Student: What is the target?

Tutor: It is a bacterial RelE/ParE family toxin from a type II toxin-antitoxin system. The site is a largely helical face bordered by the N-terminal strand.

Student: Here is the target: MTIALSPQARQDLRQLYQQIAQDDPEAADRVLARTVEVIGMLASGGVEGREVHLADGRQVRTWPVPPYRIYYRKTAEVFQVVRVYHQARRSIER

And the starting nanobody: EVQLVESGGGLVQAGGSLRLSCVASGITISGRILAWYRQPPGNERDWVATIYKSFTVEADSVKGRFTVSRDNAKNTLYLQMNSLEPEDTATYYCWDHPKKIWGQGTLVTVSS

Predicted complex (target, then binder):
């Protein structure tokens, strides 16, 4: 199974790092690394996030990595990260 | 004692390529979360790429141009940098998440 990040998810990860690092570079390192670790765990199987609908109608699964959430899709061949979104922002779920 | 030693930096023309190495000792890099960061002169450190097992992720600014890999037998992390641009000028650091250890870095200067 291939892990892929959407263009927006890749940008989300860099913005996540940059925003936290302005105040706390060590926290930025930890949150980024933890997010990558959780992506790897979800892609390996054994657990699945809850199903949700995004505001645009897409059906995805979600898993928390506080203060963020991972939104993802999974096929037989590909695990795609759709978004990495801050929980305190206006929800993108329906 | 855990050490990370970066090398391979230098002066290169825009459009050129470099391969950076990070040799680790005191830890085994297999299965660890390892990363490349960079700090441009006079600016804050920025994330470049992370590797975890066989999964790699690169920042949007370097995707398609930079590739991270590792050689477990040599206990070495690599960063292959292609299509270099002047904005890639920075000191590049490798970083081990569990030990929170930085090396001295290796300077990459990209001239136009």
């Amino acid at each position: 199974m291939t892990i892929a990040l959407s263009p927006q998810a890749r940008q989300d990860l860099r913005q996540l790092y940059q925003q936290i690092a302005q105040d706390d570079p060590e926290a930025a390192d930890r949150v980024l690394a933890r997010t990558v670790e959780v992506i790897g765990m979800l892609a390996s199987g054994g657990v699945e996030g809850r199903e949700v609908h995004l505001a645009d109608g897409r059906q995805v699964r979600t898993w928390p990595v506080p203060p963020y959430r991972i939104y993802y899709r999974k096929t037989a061949e590909v695990f795609q990260v759709v978004r990495v979104y801050h929980q305190a922002r206006r929800s993108i779920e329906r | 004692e855990v050490q990370l030693v970066e090398s391979g930096g230098g002066l290169v023309q825009a459009g050129g390529s470099l391969r950076l190495s990070c040799v680790a000792s005191g830890i085994t890099i297999s299965g660890r979360i390892l990363a490349w960061y960079r700090q441009p002169p006079g600016n804050e450190r920025d994330w470049v790429a992370t590797i975890y097992k066989s999964f790699t992720v690169e920042a949007d600014s370097v995707k398609g141009r930079f590739t991270v890999s590792r050689d477990n037998a040599k206990n070495t992390l690599y960063l292959q940098m292609n299509s270099l641009e002047p904005e890639d000028t920075a000191t590049y650091y490798c970083w081990d998440h569990p030990k929170k250890i930085w090396g001295q870095g290796t300077l990459v200067t990209v001239s136009s």

Tutor: We number sequentially along each chain, without an antibody scheme. All structures are modelled, and effects on binding are predicted from them rather than measured.

Student: What does A59R do in the binder's CDR2?

Tutor: Predicted affinity is about unchanged, so the start remains the running best. Like alanine, arginine lies against target R14, but it brings like charges together, and salt bridges to target R14 and D29 disappear. The contacts don't explain why this costs so little.

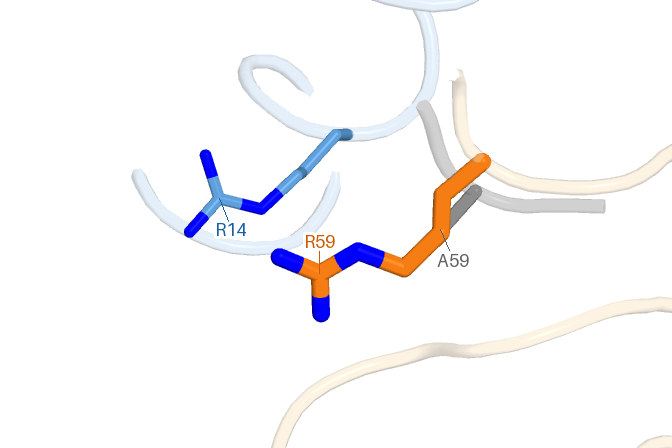
A59R beside target R14, with the old side chain gray, the new one orange and target residues blue. In every panel, a dashed line is a polar contact in that particular model; a bond that most other predictions lack is treated as absent in the text.

Student: And F55P with E58S, also in CDR2?

Tutor: Predicted affinity decreases sharply, and no reliable pose emerges. F55 covered the target's hydrophobic I3, L5, V36 and I39, while E58 formed a salt bridge with target R10. Either loss could matter, as could proline's constraint on the backbone.

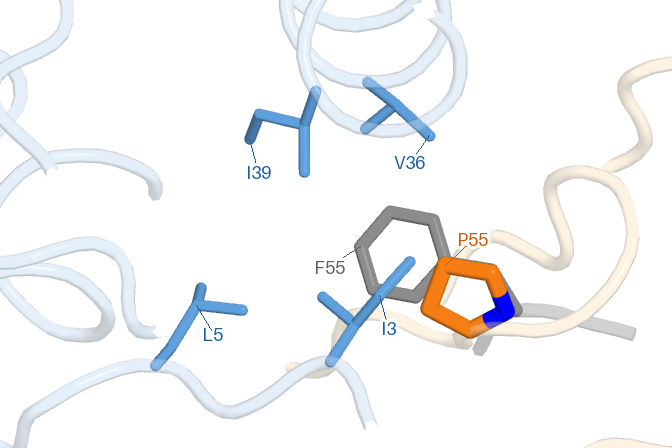
F55P overlaid on the earlier pose, near target I3, L5, V36 and I39.

Student: What about H97Y in CDR3?

Tutor: It scores far above the start and becomes the running best. Both rings rest on target A33, which binder W95 now reaches too, although binder Y37 loses its hydrogen bond to target D29. Tyrosine's larger ring may cover this small, nonpolar residue better.

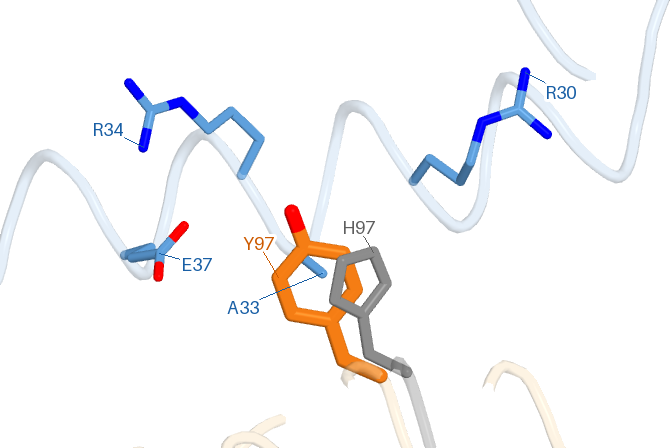
H97Y near target R30, A33, R34 and E37.

Student: Next come Y52H and F55L in CDR2.

Tutor: Predicted affinity increases, and both carry forward. Leucine keeps phenylalanine's four hydrophobic partners, while histidine keeps target V36 but gives up E37 and G40. Binder K53 and S54 gain hydrogen bonds to the target backbone at G40 and I3, though binder D46 loses its salt bridge to target R14. Smaller side chains may let the loop settle closer, but this step cannot divide the credit.

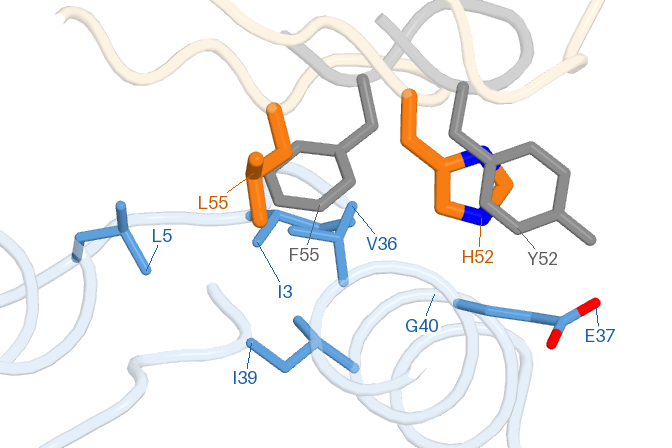
Y52H and F55L near target I3, L5, V36, E37, I39 and G40.

Student: What happens with H52Y and S54D?

Tutor: The pair scores below the running best. Tyrosine reaches beyond target V36 to I3 and G40, but binder L55 loses target V36 and I39. Aspartate lacks serine's hydroxyl donor and makes no lasting contact, and both backbone bonds, to target I3 and G40, vanish.

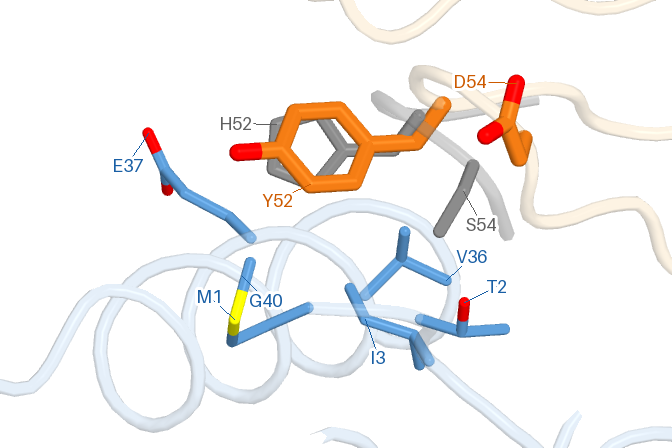
H52Y and S54D near target I3, V36, E37 and G40.

Student: And S54K alone?

Tutor: Predicted affinity is much lower. Serine bonded to the backbone of target I3, whereas lysine finds no stable partner. Binder K53, T56 and E58 lose hydrogen bonds too, suggesting that the short serine helps seat the whole loop.

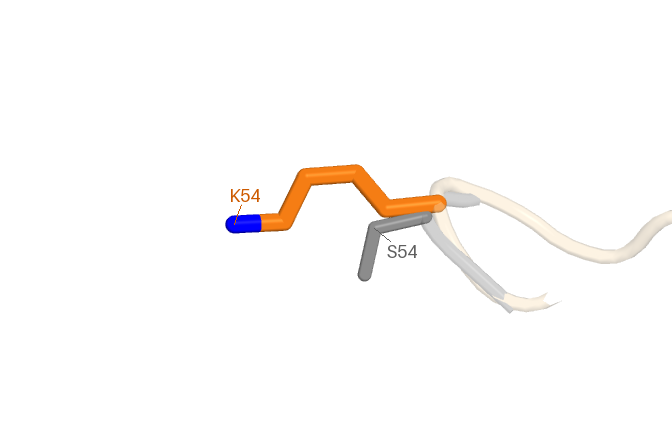
S54K, with the old binder overlaid on the new pose and no target residue close enough to draw.

Student: How does V57I in CDR2 fare?

Tutor: Predicted affinity is higher, giving a new running best. Valine only grazed target L5 and R10, while isoleucine sits against both and reaches L13. Its extra carbon probably fills a small hydrophobic gap.

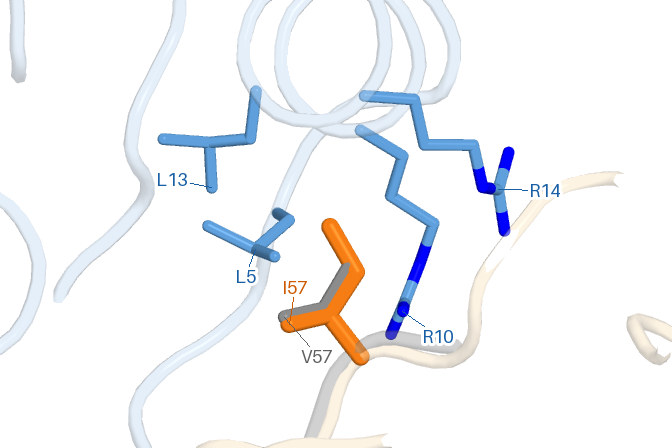
V57I near target L5, R10, L13 and R14.

Student: What does Y97E do?

Tutor: Predicted affinity decreases. Glutamate still touches target A33, but a charged group is probably a poorer cover for alanine than a ring. Farther away, binder I57 loses target L13, and binder D60 loses its hydrogen bond to target Q11.

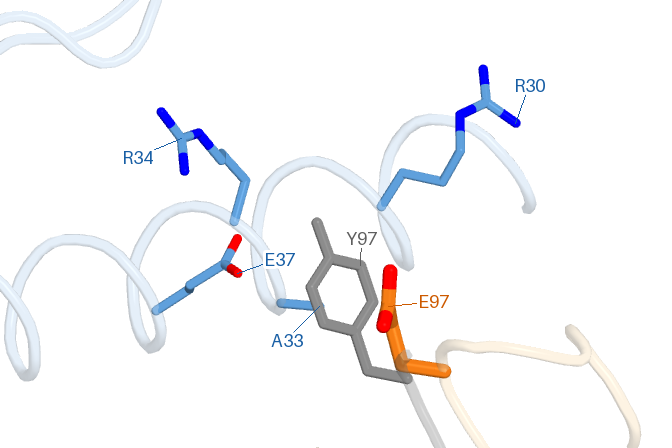
Y97E near target R30, A33, R34 and E37.

Student: And T50G in CDR2?

Tutor: It scores far below the running best, with no dependable pose. Threonine only brushed target L32 and V36, so direct contacts explain little. Glycine may loosen the strand supporting the loop.

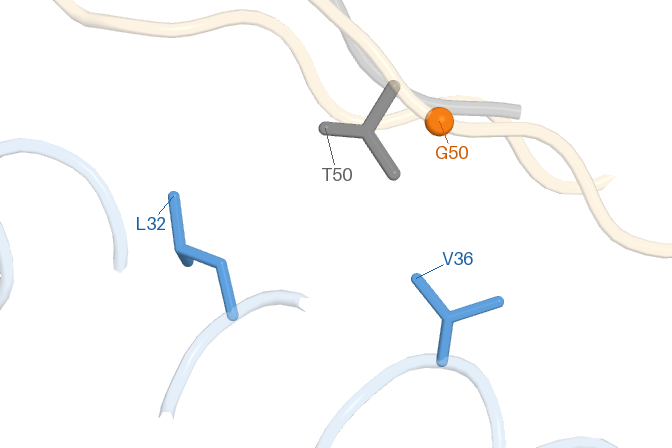
T50G near target L32 and V36.

Student: What about K53N with L55F?

Tutor: There is a large decrease in predicted affinity. Phenylalanine touches the same four residues as leucine, but asparagine loses lysine's contact and backbone bond with target G40. Binder S54 and T56 also lose hydrogen bonds, and new salt bridges elsewhere apparently don't compensate. Neither change can be blamed alone.

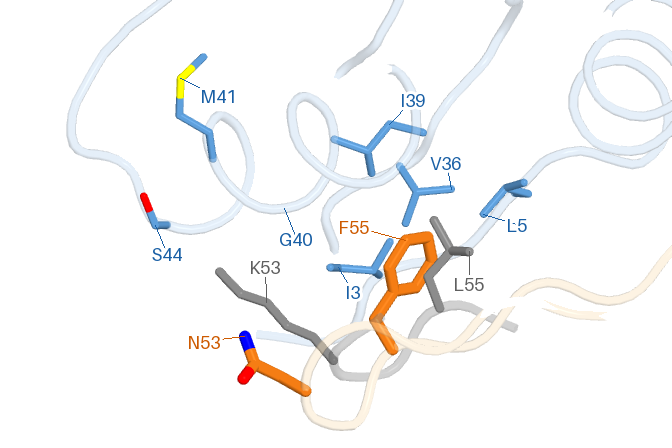
K53N and L55F near target I3, L5, V36, I39 and G40.

Student: What does H52Y do by itself?

Tutor: Predicted affinity is lower. Tyrosine again adds target I3 and G40 to histidine's V36 contact, while binder K53 loses its bond to target G40 and binder L55 loses target V36 and I39. The bigger ring seems to crowd out its neighbours, even without S54D.

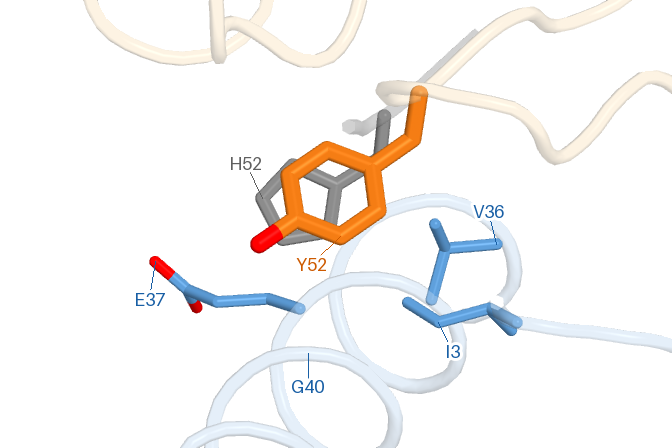
H52Y near target I3, V36, E37 and G40.

Student: And I57V together with Y97N?

Tutor: They score far below the running best, and the model cannot place the binder with confidence. Isoleucine's fit against target L5, R10 and L13 and the ring over target A33 go at once, plausibly weakening two separate anchors.

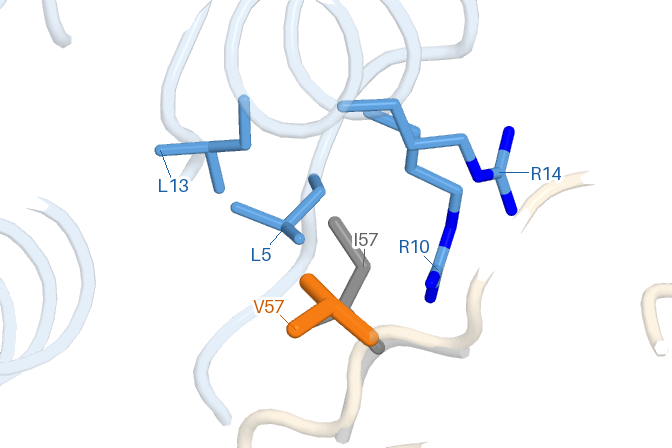
I57V overlaid on the earlier pose, near target L5, R10, L13 and R14.

Student: How about A59M?

Tutor: Predicted affinity decreases greatly. Methionine presses on target R14, which alanine hardly reached, but binder S54 and D60 lose hydrogen bonds and binder I57 loses target R10. Bulk alone is a doubtful explanation, since arginine was tolerated in the starting design.

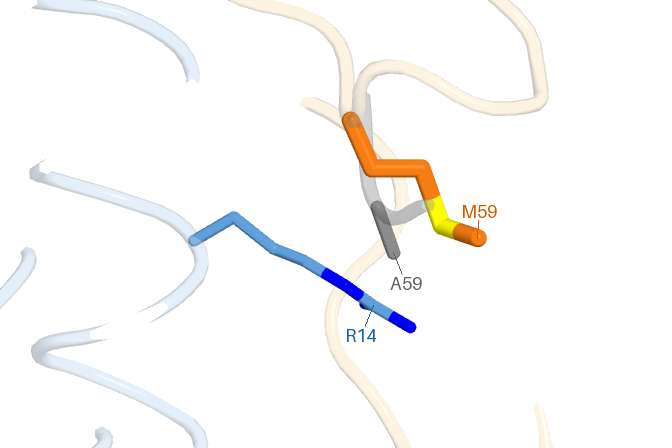
A59M beside target R14.

Student: What does I57W do?

Tutor: Predicted affinity is far lower. Tryptophan leaves isoleucine's partners, target L5, R10 and L13, for R14, Y17, Q18 and L32, and bonds to the R14 backbone. The binder shifts and sheds contacts elsewhere, suggesting that the ring is too large for the original niche.

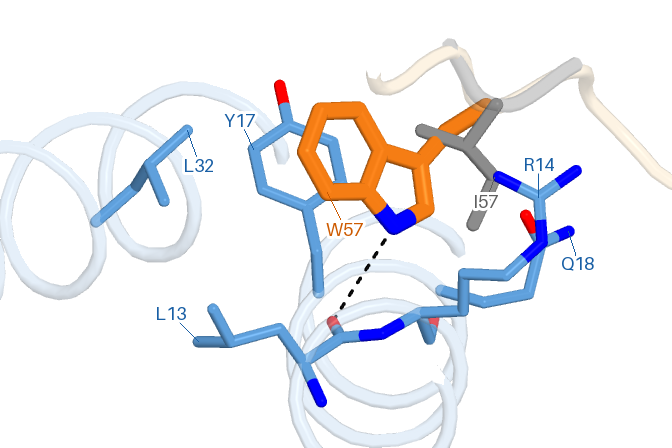
I57W, with the old binder overlaid on the new pose, near target L13, R14, Y17, Q18 and L32.

Student: And H52I?

Tutor: The variant scores far below the running best and has no convincing pose. Histidine lay against target V36. Isoleucine might seem a natural partner for valine, but its branched shape may fit less well than a compact, flat ring.

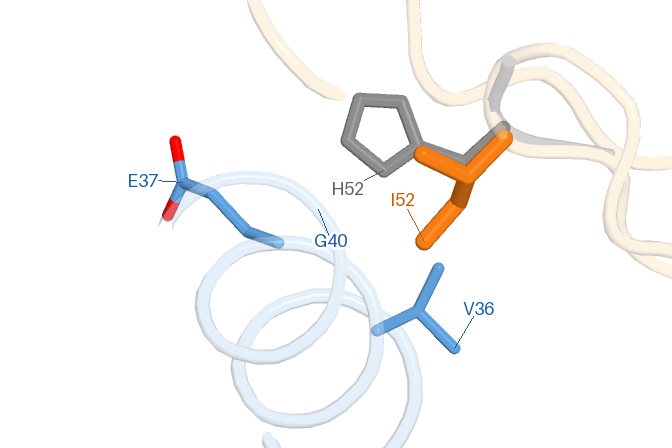
H52I overlaid on the earlier pose, near target V36, E37 and G40.

Student: What about I33K in CDR1?

Tutor: Predicted affinity decreases steeply, leaving the pose uncertain. Isoleucine lay across target A33, V36 and E37. Lysine could in principle pair with that glutamate, but it probably puts charge where nonpolar packing is needed.

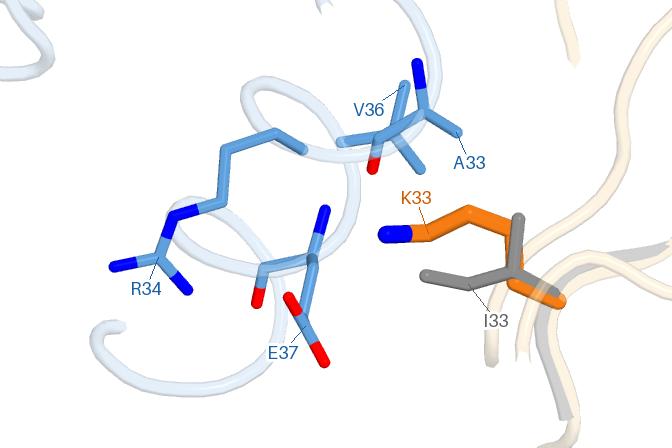
I33K overlaid on the earlier pose, near target A33, R34, V36 and E37.

Student: And L55Y with I57Y?

Tutor: Predicted affinity is much lower, and no trustworthy pose is found. The two aliphatic side chains covered adjoining hydrophobic surfaces sharing target L5. Two bulky rings with hydroxyls may overfill that space, though their effects can't be separated.

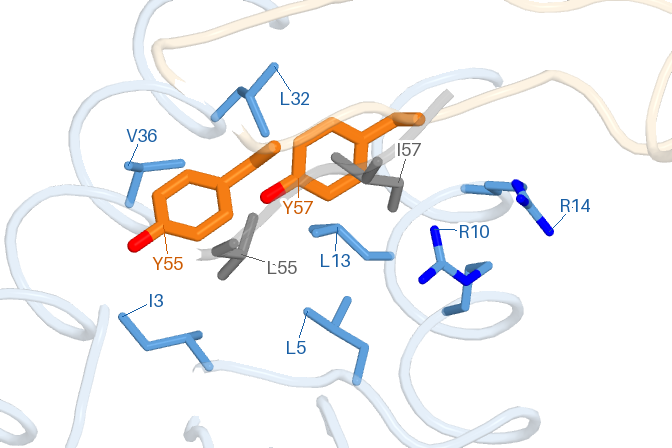
L55Y and I57Y near target I3, L5, R10, L13 and V36.

Student: How does Y97W fare?

Tutor: Predicted affinity stays about level, so tyrosine is kept. Tryptophan retains target A33 and adds E37, while binder K100 comes near the like-charged target R30. These effects may cancel, and either large ring appears to suit the spot.

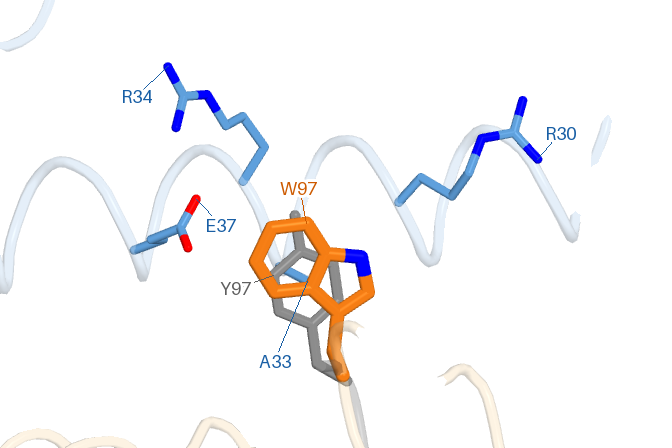
Y97W near target R30, A33, R34 and E37.

Student: What does A59D do?

Tutor: It scores far below the running best. Like alanine, aspartate scarcely meets target R14, and it forms no salt bridge there. Binder E58 gains one with target R10, but binder W47 loses target R14, and the bonds to the target backbone at I3 and G40 go. The charge may unsettle the loop.

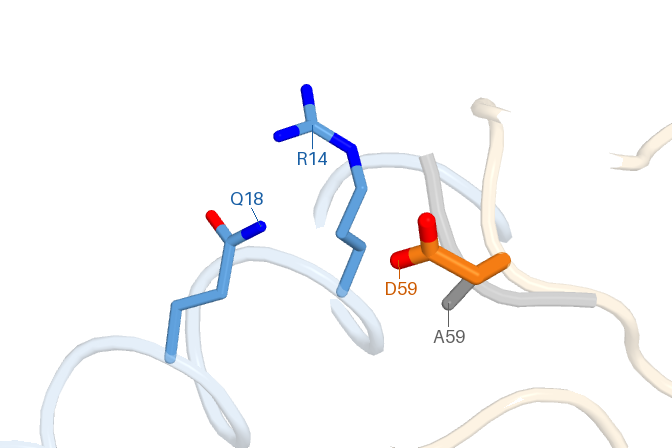
A59D near target R14 and Q18.

Student: Which design is best overall?

Tutor: The one carrying Y52H, F55L, V57I and H97Y, with a confidently modelled interface and a predicted affinity far higher than the start's: EVQLVESGGGLVQAGGSLRLSCVASGITISGRILAWYRQPPGNERDWVATIHKSLTIEADSVKGRFTVSRDNAKNTLYLQMNSLEPEDTATYYCWDYPKKIWGQGTLVTVSS

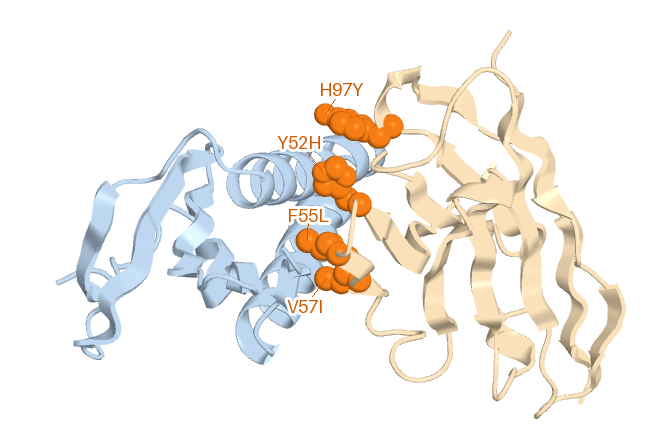
The final complex, with the target pale blue, the binder pale orange and side chains that differ from the start as orange spheres.

Student: So what does this target want from a binder?

Tutor: The predictions favor closely fitted hydrophobic cover: binder L55 over target I3, L5, V36 and I39, binder I57 against target L5, R10 and L13, and binder I33 across target A33, V36 and E37. They favor tyrosine or tryptophan at binder position 97 and a compact histidine at 52, with K53 and S54 bonding to the target backbone. In the framework, W47 lies against target R14, Y17 and L32, while Y37 and D60 bond to target D29 and R14, though none of those three binder residues was varied.

The predictions argue against tryptophan at binder position 57, tyrosine or isoleucine at 52, glycine at 50, lysine at 33 or 54, glutamate at 97, and methionine or aspartate at 59. An extra contact seems to help mainly when the neighbouring residues keep theirs.